Researcher: A phenylalanine sits in a strand at the centre of this site, on a cupin domain-containing protein from Mycobacteriaceae. The binder is a nanobody, and both chains are numbered sequentially.

Target: MLLAGPASATPGTGVQVETLSKNTVNGVDYIVTQITVAPGGGTGWHYHPGEVFGFIKEGTMTHYGPNCLVDDVFATGVPVKEGVGPGFVHNGRNEGSTPLVMEVVYINPVGTPLSVEVPEPENCTIP

Starting binder: EVQLVESGGGVVQPGGSLRLSCVASRIIFDFSFFAWYRQTPGNQRDWLATIFGPDITYYADSVKGRFTVSRDNAKNTVYLQMNSLRPEDTALYYCRDFFRDYWGQGTLVTVSS

A model of the two together, with the target as the first chain:
Amino acid sequence: MLLAGPASATPGTGVQVETLSKNTVNGVDYIVTQITVAPGGGTGWHYHPGEVFGFIKEGTMTHYGPNCLVDDVFATGVPVKEGVGPGFVHNGRNEGSTPLVMEVVYINPVGTPLSVEVPEPENCTIP
Amino acid sequence: EVQLVESGGGVVQPGGSLRLSCVASRIIFDFSFFAWYRQTPGNQRDWLATIFGPDITYYADSVKGRFTVSRDNAKNTVYLQMNSLRPEDTALYYCRDFFRDYWGQGTLVTVSS
């Protein structure tokens, strides 16, 4: 039954996710994770149904938007805010030679996935 | 209504110190993100420091070792301690609450002899 296939809220290559805390207030989850991306890895293409804030703890994140172009590069210590909803498809990649470490806060209605994987944009070679 | 109010700016000599405060109108949670920025006329706001939770902090290279960000949740306040101030630190200083995506109106710091 294909409905039971593996599901992952952390798509991509060379990605490790550690949940640091989870608090629920008035039907909203505040989830803090540490995401580590190996050199040459990336988060994969996705969007967030809820709000996502973060900052780069170590390394540099190359941020690709839905047109398959780099739309920002986030250095160590720089805050990040992602757009909300399926119109804000993106991919965060580690194009450096050292680990990329991000601290990420999700603000999500209870029961909502943290991210939704999508196919790569049309004519896009970024994995 | 959510508001951030920066204060503590002023005129100081090079080498001096100031402590900026950013008071939030709502409760600050331990998992909150706050950052300090500064801006000179005609330029973009420059990121300076981030505080995540009670003790996770990050600094831009230009201020590392001179500036310290901290928080007092009982007072709904985030602080920026600025030491060894230089004329190039003259700017309008802002705090930002990432959960509400709010900016204050800023507090002016002038470093001059």
């Amino acid at each position: 039954m294909l409905l039971a296939g593996p599901a992952s809220a952390t798509p991509g290559t060379g990605v490790q996710v550690e949940t640091l805390s989870k608090n629920t207030v008035n039907g909203v989850d505040y989830i803090v994770t540490q995401i580590t991306v190996a050199p040459g890895g990336g988060t994969g293409w996705h969007y967030h149904p809820g709000e996502v804030f973060g900052f780069i703890k170590e390394g540099t994140m190359t941020h690709y938007g839905p047109n398959c172009l780099v739309d920002d590069v986030f250095a160590t210590g720089v805050p990040v805010k992602e757009g909300v909803g399926p119109g804000f498809v993106h991919n965060g990649r580690n194009e450096g030679s050292t680990p990329l470490v991000m601290e990420v806060v999700y603000i999500n209605p209870v029961g909502t996935p943290l991210s939704v994987e999508v196919p790569e944009p049309e004519n896009c070679t970024i994995p | 209504e959510v508001q951030l109010v920066e204060s503590g700016g002023g005129v100081v000599q090079p080498g001096g110190s100031l402590r900026l405060s950013c008071v939030a109108s709502r409760i600050i949670f331990d998992f909150s993100f706050f950052a300090w920025y500064r801006q000179t006329p005609g330029n973009q706001r420059d990121w300076l420091a981030t505080i995540f939770g009670p003790d996770i902090t990050y600094y831009a290279d230009s201020v590392k070792g001179r500036f310290t960000v901290s928080r007092d949740n009982a007072k709904n306040t985030v602080y920026l301690q600025m030491n060894s101030l230089r004329p190039e630190d003259t700017a309008l200083y802002y705090c930002r609450d990432f959960f509400r995506d709010y900016w204050g109106q800023g507090t002016l710091v002038t470093v001059s002899s």

Modeller: That residue is target F55, contacted by binder F33, T50, F52 and Y58. All structures and binding changes here are computed predictions, not measurements.

Researcher: What is the impact of binder edits T to S at position 50, Y to R at 58 and F to H at 99?

Modeller: Predicted binding strength decreases, and no reliable pose emerges. Originally, T50 and Y58 in CDR2 lie against target F55, while F99 in CDR3 meets target F53, V105 and I107. All become more polar, but no single edit can be blamed.

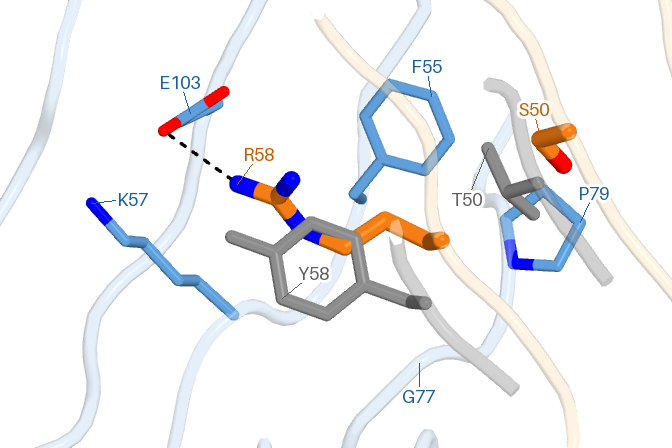
Y to R at 58 and T to S at 50 near target F55 and K57, with old side chains gray, new ones orange and target residues blue. Dashes in these pictures mark polar contacts in a single prediction; the text goes by what most predictions agree on, which may be fewer bonds.

Researcher: Should I expect F to I at position 31, with T to M at 50, to boost binding?

Modeller: No, expect a decline. The CDR1 ring at 31 rests on target N23 and Y30, and the variant has no dependable placement. Losing that ring or crowding target F55 with methionine could each be responsible.

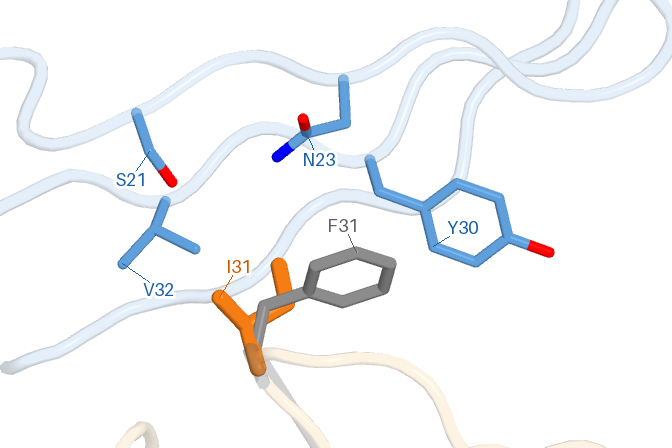
F to I at 31, overlaid on the earlier pose near target N23 and Y30.

Researcher: Would Y to Q at position 58 alone bind better or worse?

Modeller: Worse, by prediction, with an uncertain pose. Tyrosine lies against target F55 and K57, and glutamine probably cannot replace its broad surface.

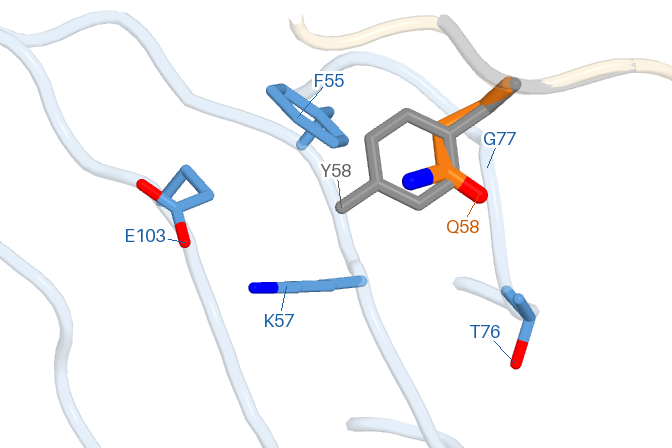
Y to Q at 58, overlaid on the earlier pose near target F55 and K57.

Researcher: Tell me what F to L at position 33, Y to D at 58 and F to R at 99 do to affinity.

Modeller: They raise predicted affinity, making this the best design so far. The pose shifts. In CDR1, L33 contacts target F53 and V105, where the ring covered F53, G54 and F55. D58 gives up target F55 and forms a salt bridge with K57, though it sits near the like-charged E103.

R99 keeps contact with target F53 and I107, and adds a salt bridge to E51 and a backbone hydrogen bond with K81. Arginine plausibly suits this spot because its long stem can cover nonpolar residues while its tip reaches the acid. The edits share the credit.

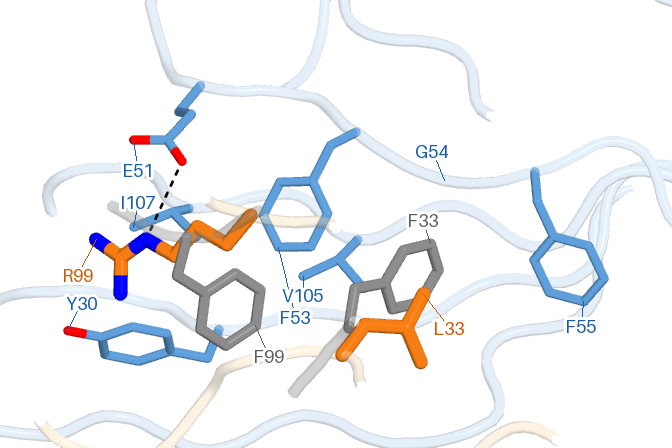
F to R at 99 and F to L at 33 near target E51, F53, V105 and I107.

Researcher: How does L to I at position 33 affect binding?

Modeller: Predicted strength decreases, and the pose becomes unreliable. Isoleucine branches closer to the backbone, which may stop it fitting against target F53 and V105 as leucine does.

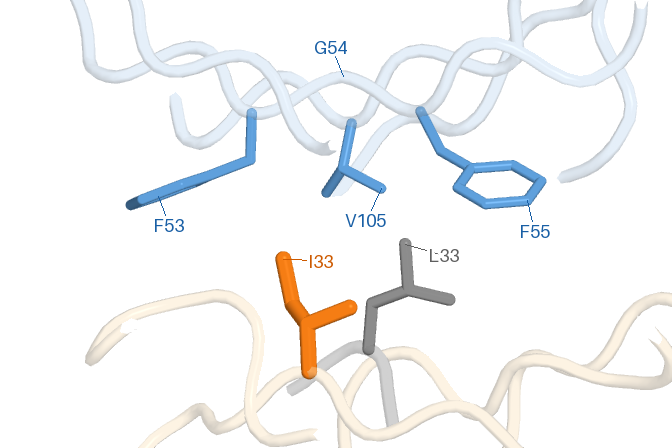
L to I at 33 near target F53 and V105.

Researcher: Is a boost likely from T to I at position 57 with F to I at 98?

Modeller: Yes, a boost is predicted, and both edits carry forward. Binder position 57, in CDR2, has no stable contact either way. In CDR3, F98 lies on target F53, G54, F55 and P79, whereas I98 only grazes that patch. Binder F29, F31 and F52 gain contacts with target Y30, V32 and G54 respectively, although R99 loses its backbone hydrogen bond. A smaller residue at 98 may let the other loops settle.

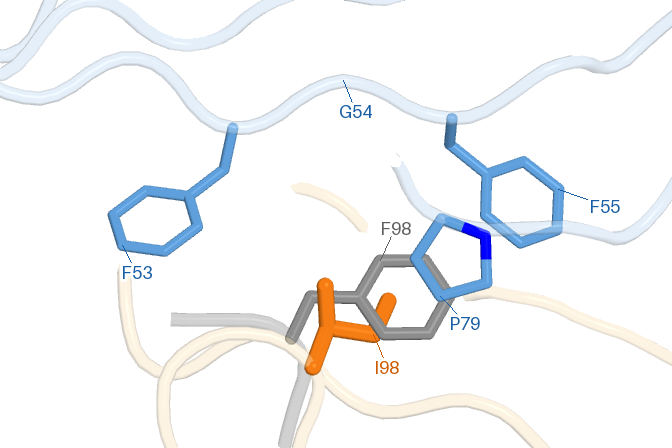
F to I at 98 near target F53, F55 and P79.

Researcher: How does F to E at position 52 compare with the best design so far?

Modeller: Far worse in the prediction, with no credible pose. This CDR2 ring covers target V32, G54, F55, E103, V104 and V105. Glutamate would put a charge on a mostly nonpolar surface, beside another acid.

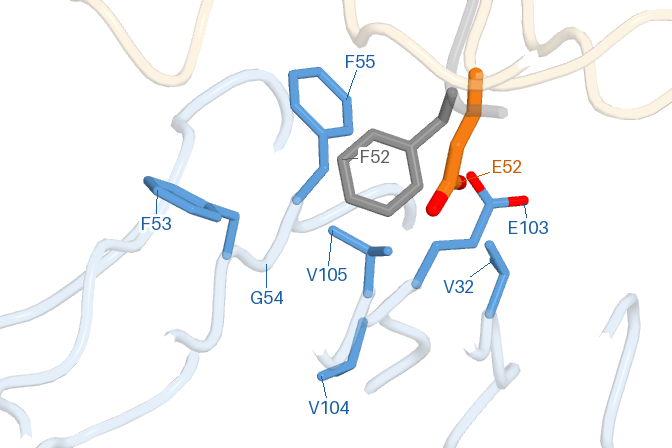
F to E at 52, overlaid on the earlier pose near target V32, F55, E103 and V105.

Researcher: What does F to I at position 29 do to affinity?

Modeller: It lowers predicted affinity. Binder F29, in CDR1, touches target Y30, and isoleucine does not hold that contact. Neighbouring contacts rearrange too, with binder F31 leaving target V32. The ring seems to help steady this pose.

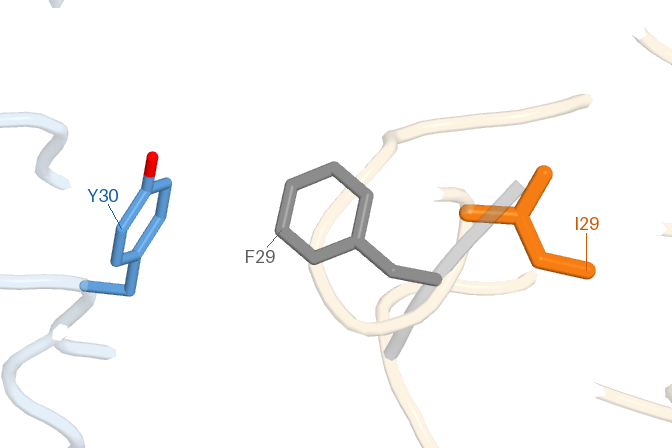
F to I at 29 near target Y30.

Researcher: What is the impact of R to W at position 99?

Modeller: Predicted binding strength falls sharply, leaving no trustworthy pose. Tryptophan offers plenty of surface for target F53 and I107, but cannot replace the salt bridge to E51.

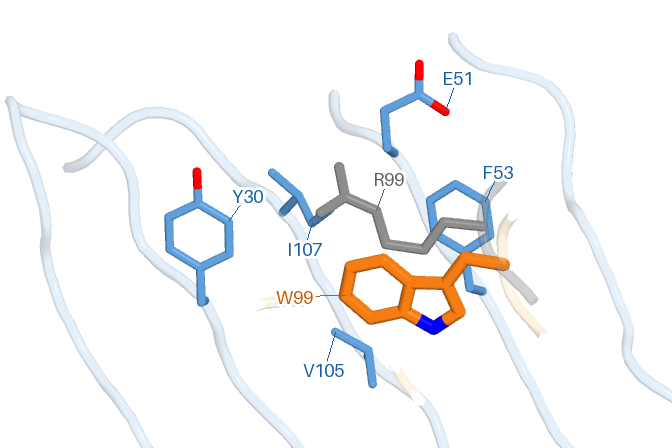
R to W at 99 near target E51, F53 and I107.

Researcher: Should I expect D to R at position 58 to boost binding?

Modeller: Yes, a boost is likely, and this becomes the best design so far. Arginine trades the salt bridge with target K57 for a hydrogen bond to its backbone and contact with target G77. It also removes the negative charge near target E103, which may help.

The pose shifts again, bringing binder L33 onto target F53, G54 and F55, while binder F29 leaves target Y30. Arginine here was also part of the first variant, so a combination's setback need not condemn each edit.

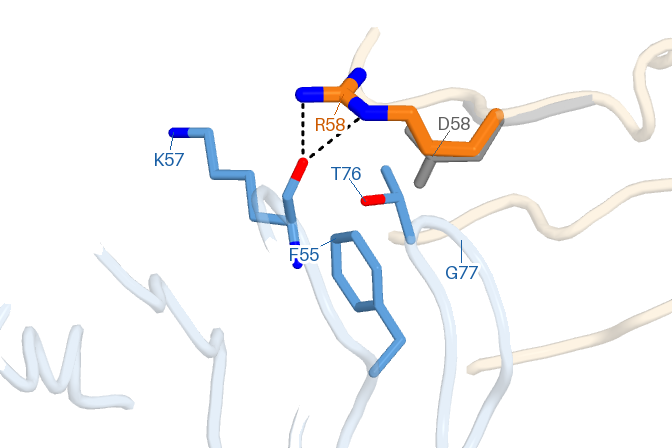
D to R at 58 near target K57 and G77, with the old binder overlaid on the new pose.

Researcher: Would R to F at position 99 bind better or worse?

Modeller: Much worse, the model predicts, and it finds no firm placement. Phenylalanine is the starting residue, but the design now appears to depend on arginine, which pairs with target E51 and again has its backbone hydrogen bond with K81.

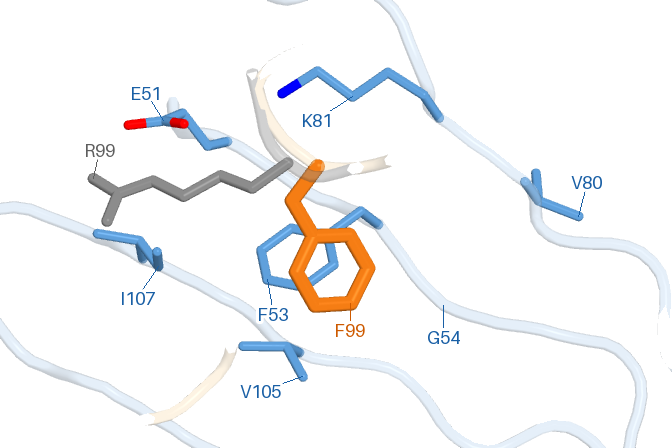
R to F at 99, overlaid on the earlier pose near target E51, F53 and K81.

Researcher: Tell me what I to T at position 57 does to affinity.

Modeller: It raises predicted affinity, so threonine is restored. Neither residue touches the target consistently, so contacts do not explain the gain. It does hint that the earlier paired improvement came from I98, though the pose has since changed.

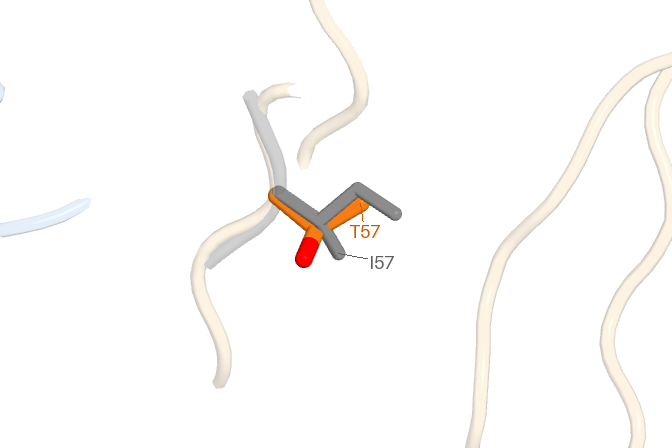
I to T at 57, with no target residue close enough to draw.

Researcher: How does R to P at position 96 affect binding?

Modeller: Predicted strength is essentially unaffected, and arginine stays. This CDR3 residue only brushes target P79, and proline makes no lasting contact. Binder A35 and Y37 gain contact with P79 while binder F31 loses target V105, changes that may cancel out.

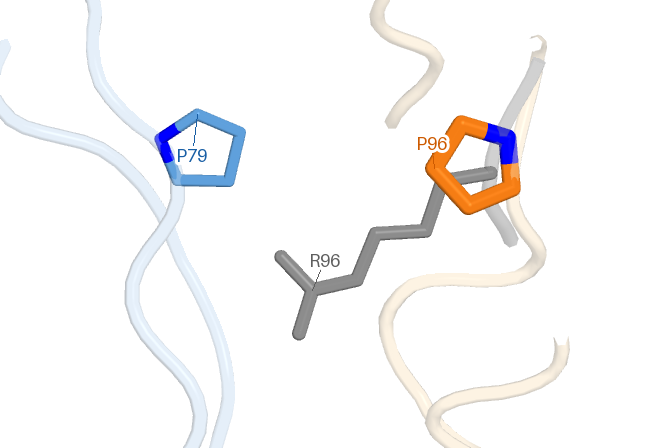
R to P at 96 near target P79.

Researcher: Is a boost likely from A to V at position 35?

Modeller: No, expect a steep decline. Alanine, in CDR1, scarcely reaches target P79. Valine presses against it, but binder framework residue W47 loses its own contact there. The extra bulk may displace a more valuable partner.

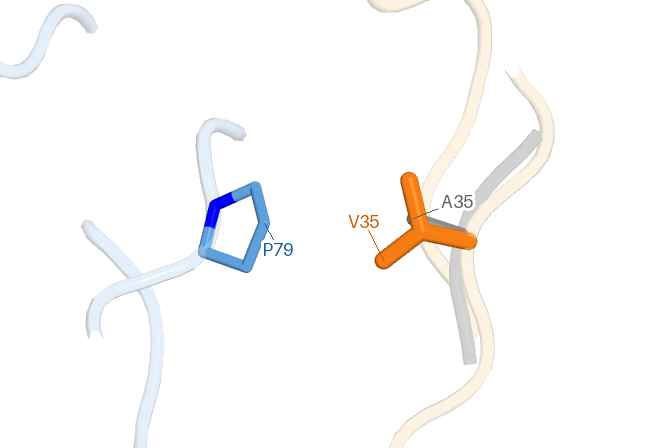
A to V at 35 near target P79.

Researcher: Would F to I at position 31, now on its own, be better or worse?

Modeller: Far worse by prediction, with no settled pose. The ring now spans target Y30 and V105, and isoleucine probably lacks the reach and flat face to do so.

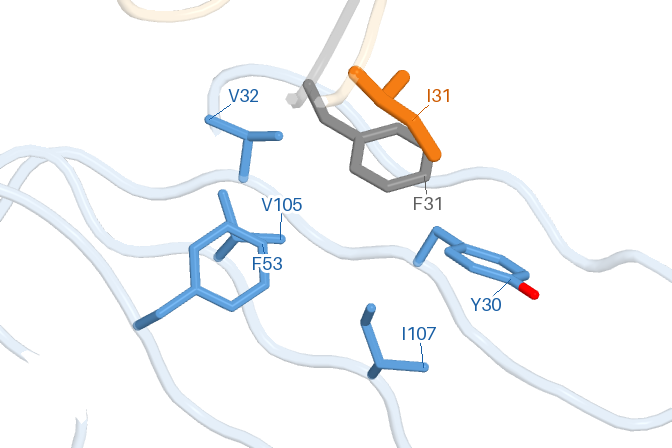
F to I at 31, overlaid on the earlier pose near target Y30 and V105.

Researcher: What does R to L at position 99 do to affinity?

Modeller: It greatly lowers predicted affinity, and the pose is again unresolved. Leucine is nonpolar enough for target F53 and I107, but offers E51 no charge. Together with tryptophan and phenylalanine, this suggests that nonpolar contact alone is insufficient here.

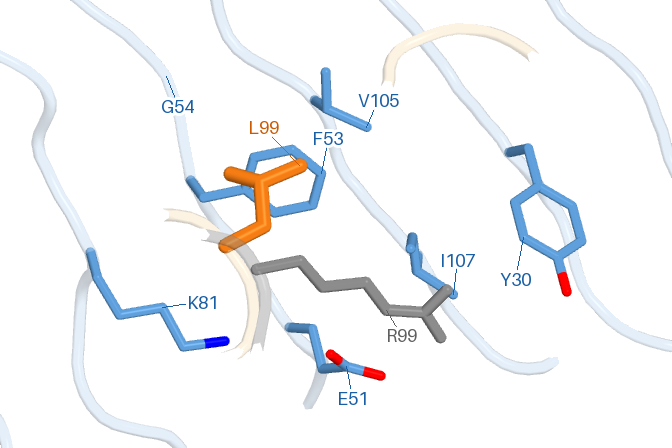
R to L at 99, overlaid on the earlier pose near target E51, F53 and I107.

Researcher: Which design is best overall?

Modeller: The one carrying F to L at position 33, Y to R at 58, F to I at 98 and F to R at 99. It is predicted to bind far better than the start, with a confidently modelled interface.

Final binder: EVQLVESGGGVVQPGGSLRLSCVASRIIFDFSLFAWYRQTPGNQRDWLATIFGPDITRYADSVKGRFTVSRDNAKNTVYLQMNSLRPEDTALYYCRDIRRDYWGQGTLVTVSS

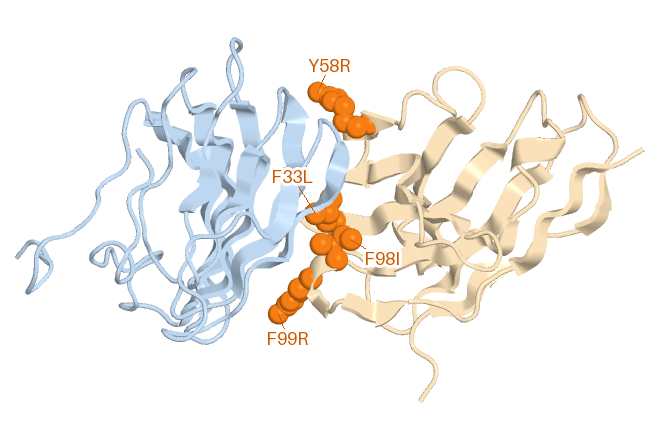
The final complex, with the target pale blue, the binder pale orange and side chains that differ from the start as orange spheres.

Researcher: What does this target want from a binder?

Modeller: The predictions favor nonpolar cover for its strands, with arginines at the edges. Binder F31 and F52 supply rings for target Y30, V32, F55 and V105, while L33 fits over target F53 to F55. Binder W47 and I98 meet target P79, and T50 touches target F55 and hydrogen bonds to the G77 backbone. Binder R99 pairs with target E51, and R58 reaches the backbone of target K57.

They argue against an acid at binder position 52, isoleucine at 31 or 33, extra bulk at 35, and trading R99 for a nonpolar side chain.